The target was the plasmid stabilization system protein of Geotalea uraniireducens.

Target sequence: MNKSMKIRFFPSAEAELQDAVNYFNSQCEGLGFEFAAEIQRTIERIISNPEAWTKLSVYCHRCRTKRFPHAVIYYIENNLLFVVSIMHMKREPNSWRTYLPPHKQ

Starting binder sequence: MEEELKAFISEFPPSVVEEALKELGKLSKRRTRRDARKLYLYIAVLVTREARKQGFNETLEFTLKN

The two are predicted to dock like this:
């Protein structure tokens, strides 16, 4: 029933998450915590049903957060969840592709 | 405290953990204890960022159960 999965952030996704947390905390104390908690809940939704979310390419999917205008771009390989991008939905839709090797774009 | 979070923190030098958690101390301690599972990614971000500030080359990586 319960699933355990290792989550590995790409350097790009980590930087994006850190920047967003810093941004939200600068706007309202504690808001960055709520953003990170929402990203965590989004990852939990992905783990529960990894193929349920919008497919962007052969490998990559997008799962939107419920409370912020952001989405988690991810793929799963060998029971590892790779987080490619924490993307604001107003950004250029394919910007995340440059983070990946050609065969995974 | 969740076992996953405790295991994560134990992999970092105490100096990194102590400094990173100073930011968490700005929240109510009651809120922090009550929301520990929900704070895991937030704490992981703070610790990884601080590790980098102190010169360690750390990647954000952790284990999560749903």
């Amino acid at each position: 029933m319960n699933k355990s999965m290792k989550i590995r952030f790409f350097p790009s996704a980590e930087a994006e998450l850190q920047d967003a947390v810093n941004y939200f905390n600068s706007q309202c104390e504690g808001l960055g915590f709520e953003f990170a908690a929402e990203i965590q809940r989004t990852i939990e939704r992905i783990i529960s049903n990894p193929e349920a979310w919008t497919k962007l390419s052969v490998y990559c999917h997008r799962c939107r957060t419920k409370r912020f205008p952001h989405a988690v771009i991810y793929y799963i390989e060998n029971n590892l969840l790779f987080v490619v991008s924490i993307m604001h939905m107003k950004r250029e839709p394919n910007s995340w592709r440059t983070y990946l090797p050609p065969h995974k774009q | 405290m969740e076992e996953e979070l405790k295991a994560f923190i134990s992999e970092f030098p105490p100096s990194v953990v102590e400094e990173a958690l100073k930011e968490l101390g700005k929240l109510s301690k009651r809120r922090t204890r009550r929301d520990a599972r929900k704070l895991y990614l937030y704490i992981a971000v703070l610790v990884t960022r601080e590790a980098r500030k102190q010169g360690f080359n750390e990647t954000l990586e952790f284990t999560l159960k749903n």

All structures and binding outcomes described here were predicted by computation, and none was measured.

## Mutant 1

Tyr42Phe/Arg49Leu, in the binder's third helix, made no appreciable difference to predicted complex formation. Phe42 kept the tyrosine's contacts with target Val21, Phe33 and Ala36 and added Leu17. Arg49 had only grazed target Gln18, whereas Leu49 lay against both Glu14 and Gln18. The added contacts brought no net benefit, and the starting sequence remained the working design.

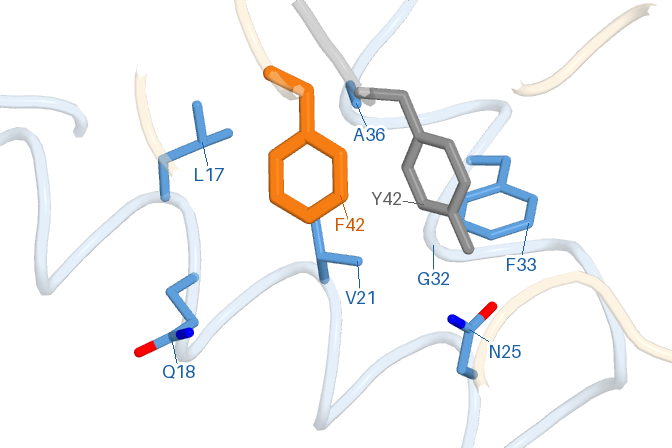
Tyr42Phe near target Leu17, Val21, Phe33 and Ala36, with the old side chain gray, the new one orange and target residues blue. Dashes in these pictures mark polar contacts in a single prediction; the text goes by what most predictions agree on, which may be fewer bonds.

## Mutant 2

Predicted affinity improved after Tyr42Ile/Leu60Val. Ile42 gave up target Ala36 but reached Leu17 and Gln18, while keeping Val21 and Phe33, a largely nonpolar patch suited to a branched hydrocarbon. In a binder loop, Val60 lost the leucine's backbone hydrogen bond to target Phe9 and its packing against Phe9 and Glu14. Binder Leu27, meanwhile, gained contacts with target Asn22 and Asn25. Neither replacement could be credited alone, and both entered the working design.

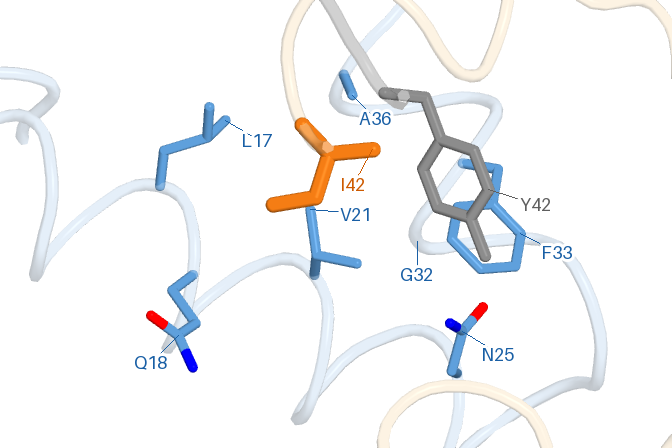
Tyr42Ile among target Leu17, Gln18, Val21 and Phe33.

## Mutant 3

Arg37Lys tied with the working design in predicted binding and was not kept. Both side chains, in the third helix, were positively charged and hardly touched target Gln40, so the exchange had little to disturb.

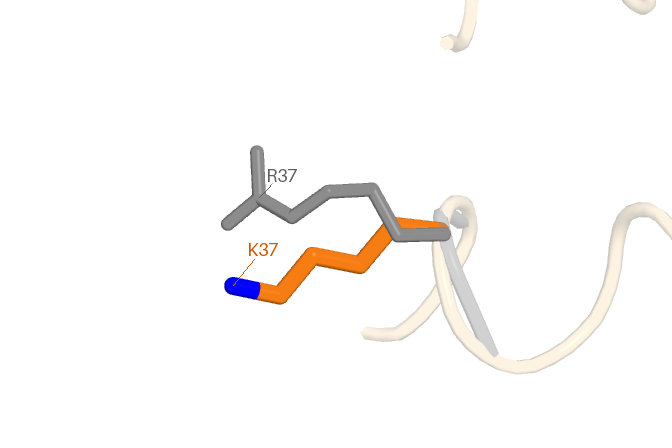
Arg37Lys, with no target residue near enough to be drawn.

## Mutant 4

Leu27Asn/Glu61Trp brought a large predicted loss in complex formation. In the second helix, Asn27 lost the leucine's packing against target Asn22 and its backbone hydrogen bond to Asn25. On the binder's strand, Trp61 touched more target residues than the glutamate had, including Leu80 and Phe82, but could not form its salt bridge to Arg8. Either loss may have outweighed the extra packing.

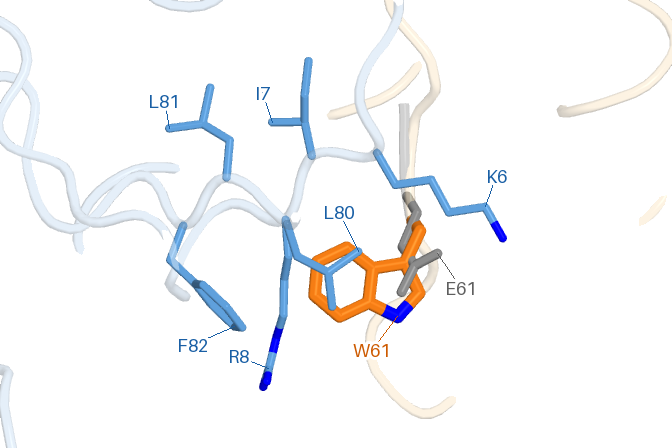
Glu61Trp beside target Lys6, Arg8, Leu80 and Phe82.

## Mutant 5

Modelled affinity fell after Leu41Pro. From the third helix, Leu41 had reached target Phe9, Leu17, Ile39 and Gln40, whereas the compact proline met only Gln40. The salt bridge from binder Lys38 to target Glu34 also disappeared. With isoleucine at the neighboring position, proline apparently left this hydrophobic surface poorly covered, and the mutant was set aside.

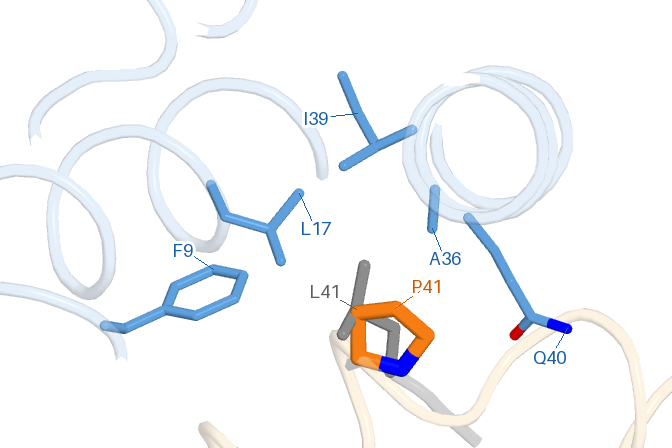
Leu41Pro near target Phe9, Leu17, Ile39 and Gln40.

## Mutant 6

Ser28His was predicted to bind less well than the working design. Both serine and histidine, in the loop after the second helix, lay against target Phe33. The contacts did not explain the decline, although a bulky ring may have been awkward in this short connection.

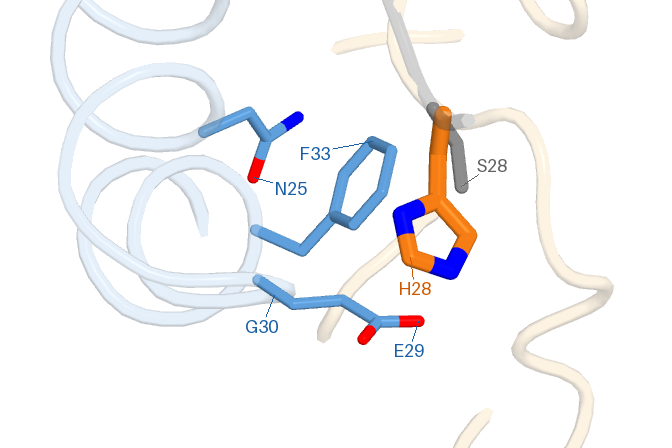
Ser28His near target Asn25, Glu29 and Phe33.

## Mutant 7

Arg30Leu, early in the third helix, caused a predicted loss in complex formation. Arg30 had rested against the acidic target residue Glu29, while Leu30 met Phe33 instead. Binder Leu41 lost target Leu17, and binder Glu61 lost its packing against target Lys6. The new hydrophobic contact seemed to come at the cost of fit elsewhere.

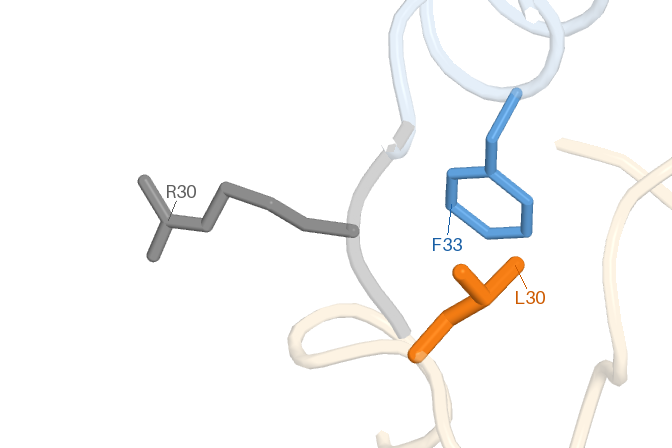
Arg30Leu beside target Phe33, with the old binder laid onto the new pose.

## Mutant 8

Computed affinity dropped sharply after Ile42Thr. Of the isoleucine's partners on the target, Leu17, Gln18, Val21 and Phe33, threonine retained only Phe33. Binder Val45 also lost target Phe9, and the salt bridge from binder Lys38 to target Glu34 broke. A small polar side chain was probably unable to hold the helix against this nonpolar patch.

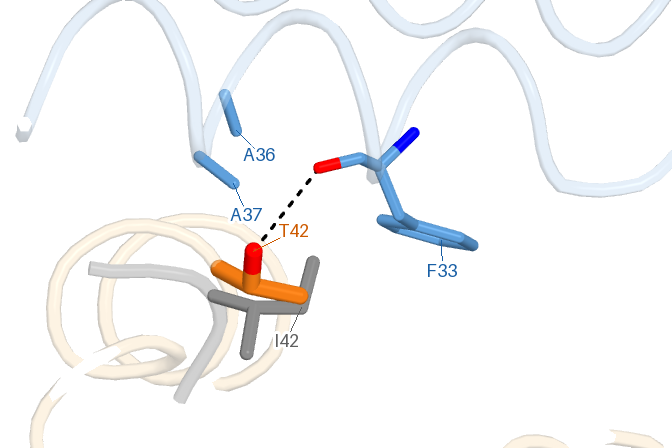
Ile42Thr near target Phe33, Ala36 and Ala37, with the old binder laid onto the new pose.

## Mutant 9

Arg30Glu/Leu41Pro fell far behind the working design in predicted binding. The mutant could not be placed reliably on the target, so its contacts were unknown. Proline had already been unfavorable in this background, and a negative charge near target Glu29 may have compounded the problem.

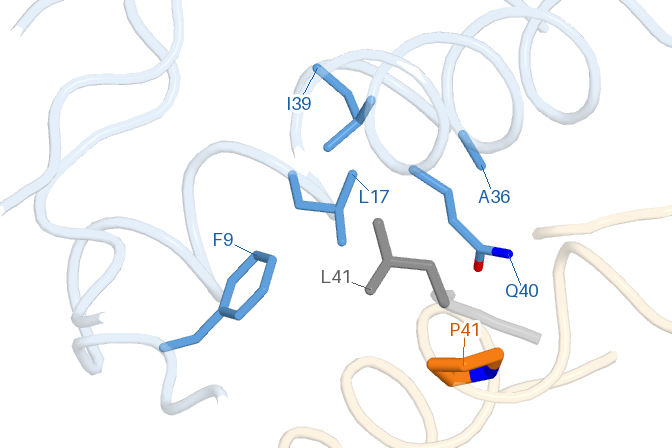
Leu41Pro with target Phe9, Leu17, Ile39 and Gln40.

## Mutant 10

Leu27Val/Leu39Lys produced a large predicted loss in complex formation. The shorter Val27 left target Asn22 and Asn25 for Phe33. Lys39, in the third helix, still touched Phe33, but put a charge where leucine had offered a wholly nonpolar side chain. Either change could have been responsible, and restored contacts between binder Val60 and target Phe9 did not compensate.

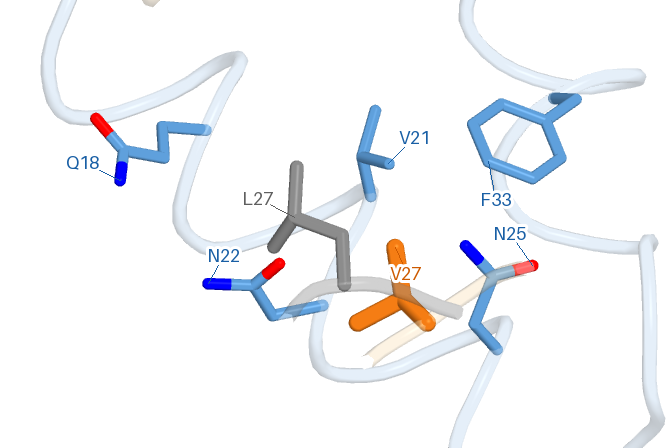
Leu27Val near target Asn22, Asn25 and Phe33.

## Mutant 11

Predicted affinity was greatly reduced after Ser10Lys/Asp35Lys. Position 10, in the first helix, had no stable target contact before or after, and position 35, in the third, went from none to a glancing contact with target Phe33. Binder Leu24 lost target Phe33, and binder Leu27 lost target Asn22 and Asn25. The added positive charge may have acted indirectly, by altering how the binder's helices sat.

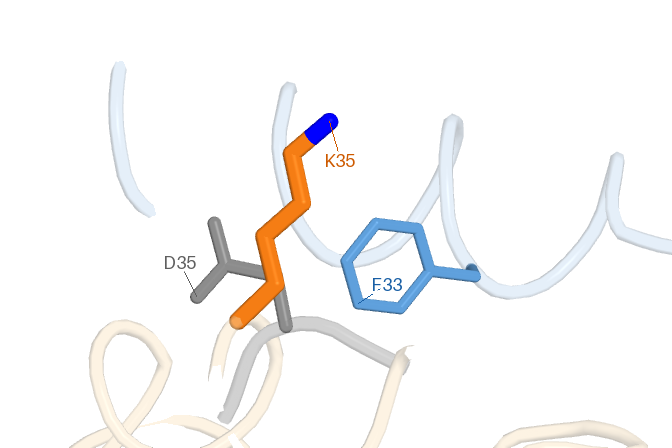
Asp35Lys beside target Phe33.

## Mutant 12

Against Thr63Ile/Asn66Tyr, the working design held a large predicted advantage, and the mutant yielded no trustworthy complex. Thr63, on the strand, had only brushed the target. The terminal Asn66, however, had made a backbone hydrogen bond with target Lys3 and a further hydrogen bond to Ser48. A bulky tyrosine may not have fitted there, though the two replacements were not tested separately.

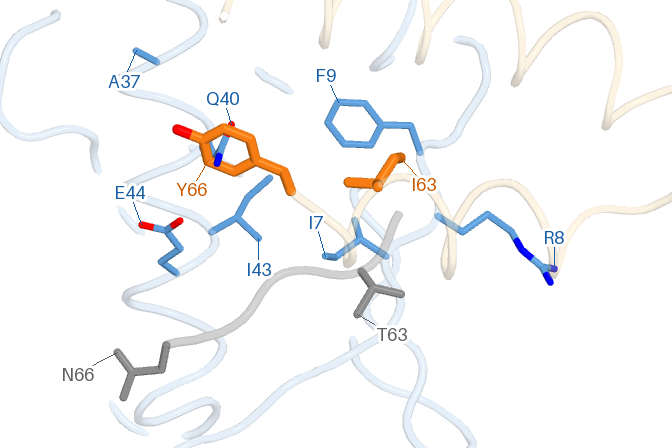
Thr63Ile/Asn66Tyr laid onto the earlier design's pose, with target Ile7, Phe9, Gln40 and Glu44 among the residues drawn.

## Mutant 13

Leu41Pro/Ile42Tyr gave a large predicted gain in complex formation. Pro41 gave up the leucine's contacts with target Leu17 and Ile39, but kept Phe9 and Gln40 and added Ile43. Tyr42 covered Leu17, Val21 and Ala36, releasing Gln18 and Phe33. Binder Leu27 moved onto target Val21 and Gly32, and binder Lys26 formed a backbone hydrogen bond to target Asn25.

This mutant differed from mutant 5 only at position 42, so the value of proline depended on its neighbor. The large aromatic ring plausibly covered surface that proline left open and let the helix settle differently. Both replacements were carried forward.

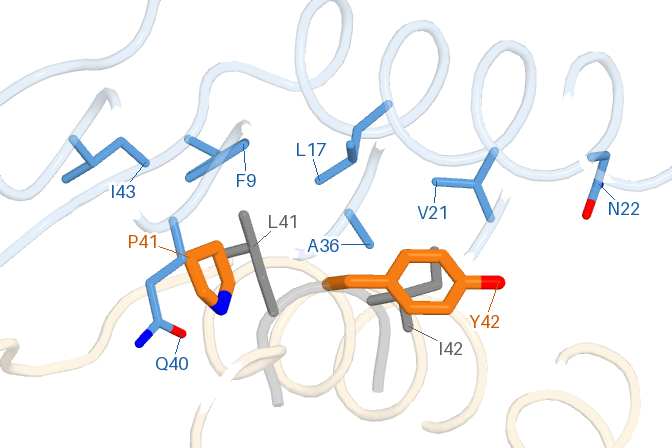
Leu41Pro/Ile42Tyr against target Phe9, Leu17, Val21, Ala36, Gln40 and Ile43.

## Mutant 14

Modelled affinity was essentially unchanged after Arg37Thr/Glu61Asp. Thr37 preserved the hydrogen bond to target Gln40, which involved backbone and evidently did not need arginine. The shorter Asp61 kept the salt bridge to target Arg8 but lost the one to Lys6, suggesting that one such pairing could suffice. The working design stayed as it was.

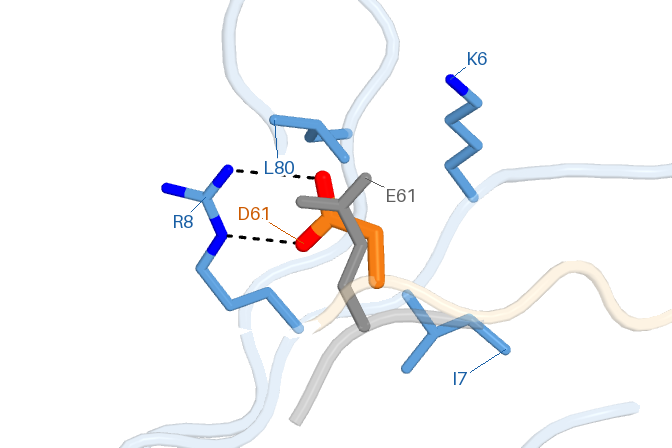
Glu61Asp beside target Lys6 and Arg8.

## Mutant 15

Ser28Gly outperformed the working design in predicted binding and was adopted. By this stage the serine made no persistent target contact, and neither did the glycine. Glycine permits backbone angles that other residues disfavor, so it may have eased the turn between the second and third helices, a reading consistent with the poorer result for histidine.

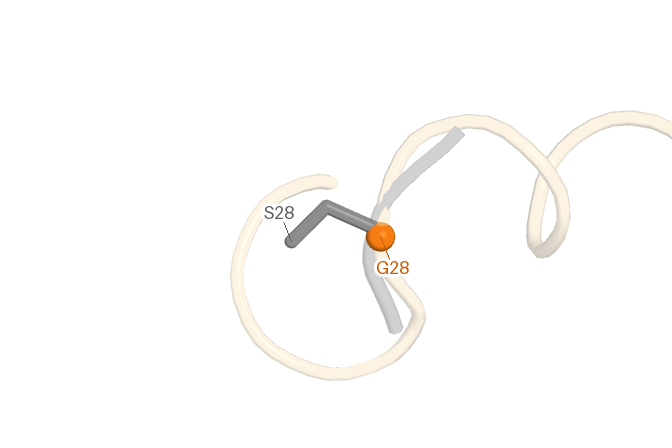
Ser28Gly, with no target residue close enough to be shown.

## Mutant 16

Arg31Gly led to a predicted loss in complex formation. Arg31 had lain against target Phe33 and formed a salt bridge with Glu34, and glycine did neither. Removing these contacts probably explained the decline, and glycine may also have loosened the third helix.

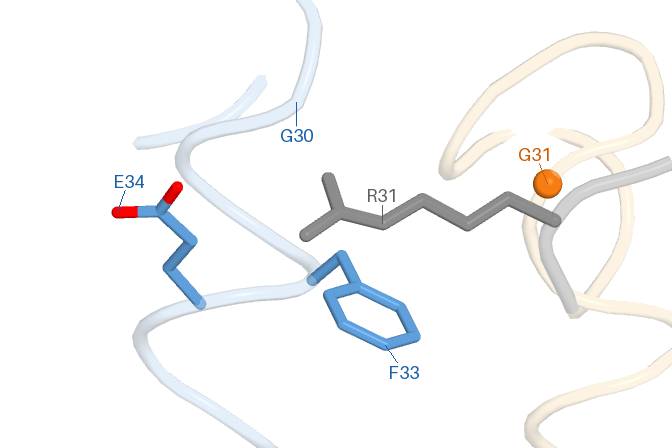
Arg31Gly near target Gly30, Phe33 and Glu34.

## Mutant 17

Predicted affinity fell steeply after Pro41Leu/Val60Leu, which restored two starting residues. Leu41 touched target Gln40 and Ile43 but lacked the proline's contact with Phe9. Val60 had by now regained the backbone hydrogen bond with target Phe9 and packed against Phe9 and Glu14, whereas Leu60 merely grazed Ile7. Both positions thus withdrew from Phe9, a likely cause of the loss, although their shares could not be separated.

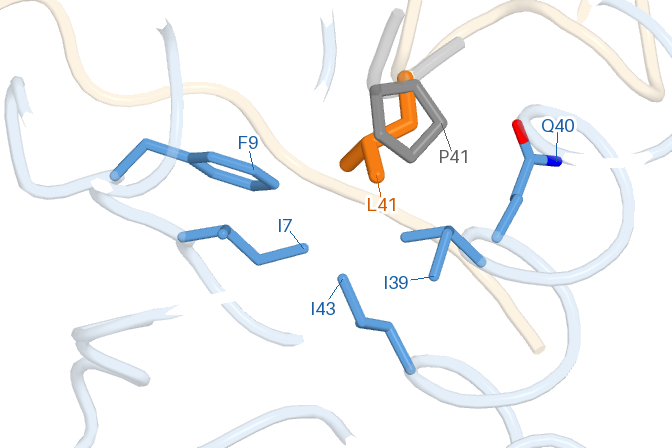
Pro41Leu near target Phe9, Gln40 and Ile43.

## Mutant 18

Asn66Gly was predicted to bind far less well than the working design. Glycine kept the backbone hydrogen bond with target Lys3 and still made a backbone hydrogen bond to Ser48, but lost the asparagine's packing against Glu44. Farther away, binder Lys26 lost target Asn25, and binder Leu27 lost target Val21 and Gly32. The local change seemed small for so large an effect, but a more flexible terminus may have anchored the binder less firmly.

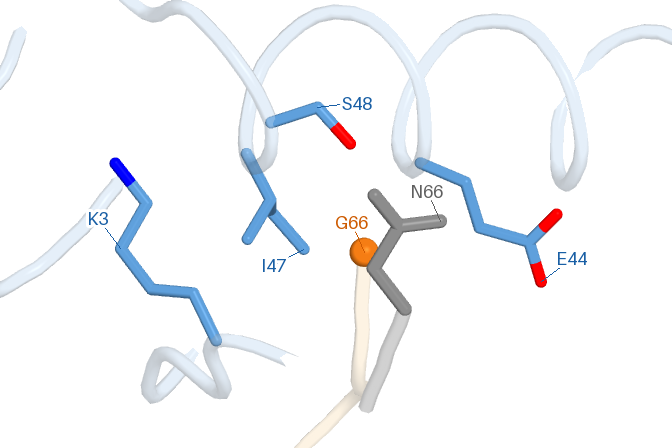
Asn66Gly among target Lys3, Glu44, Ile47 and Ser48.

## The resulting design

The best design was mutant 15, which differed from the start by Ser28Gly/Leu41Pro/Leu60Val. Its interface was modelled with confidence, and it was predicted to bind far better than the starting binder.

Final binder sequence: MEEELKAFISEFPPSVVEEALKELGKLGKRRTRRDARKLYPYIAVLVTREARKQGFNETVEFTLKN

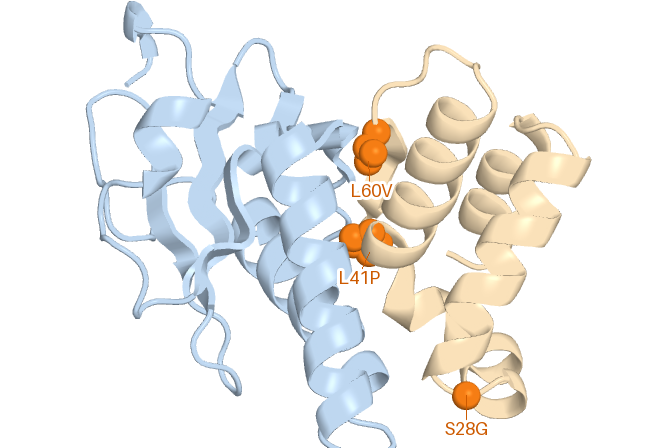
The final complex, with the target pale blue, the binder pale orange and the side chains that differ from the start as orange spheres.

## What the target asked of a binder

The predictions favored a binder that paired its backbone with the target's first strand while covering the adjacent helices. Binder Val60, Phe62, Leu64 and Asn66 made backbone hydrogen bonds with target Phe9, Ile7, Met5 and Lys3, respectively. This stretch suited hydrophobic side chains at 60, 62 and 64, an acidic one at 61 facing target Lys6 and Arg8, and asparagine at 66 near target Ser48.

Against the target's helices, the favored arrangement was proline at binder position 41 together with tyrosine at 42, covering target Phe9, Leu17, Val21, Ala36 and Ile43. Leucines at binder positions 27 and 39 lay against target Phe33, while binder Arg31 and Arg52 paired with target Glu34 and Glu14. Glycine suited the binder's turn at 28, and position 37 tolerated lysine or threonine.

The predictions argued against threonine at binder position 42, proline at 41 beside isoleucine, histidine at 28, leucine at 30, and glycine at 31 or 66. Replacing Leu27 or Leu39, or introducing Trp61, Tyr66 or lysines at 10 and 35, also fared badly, though only as part of double mutants.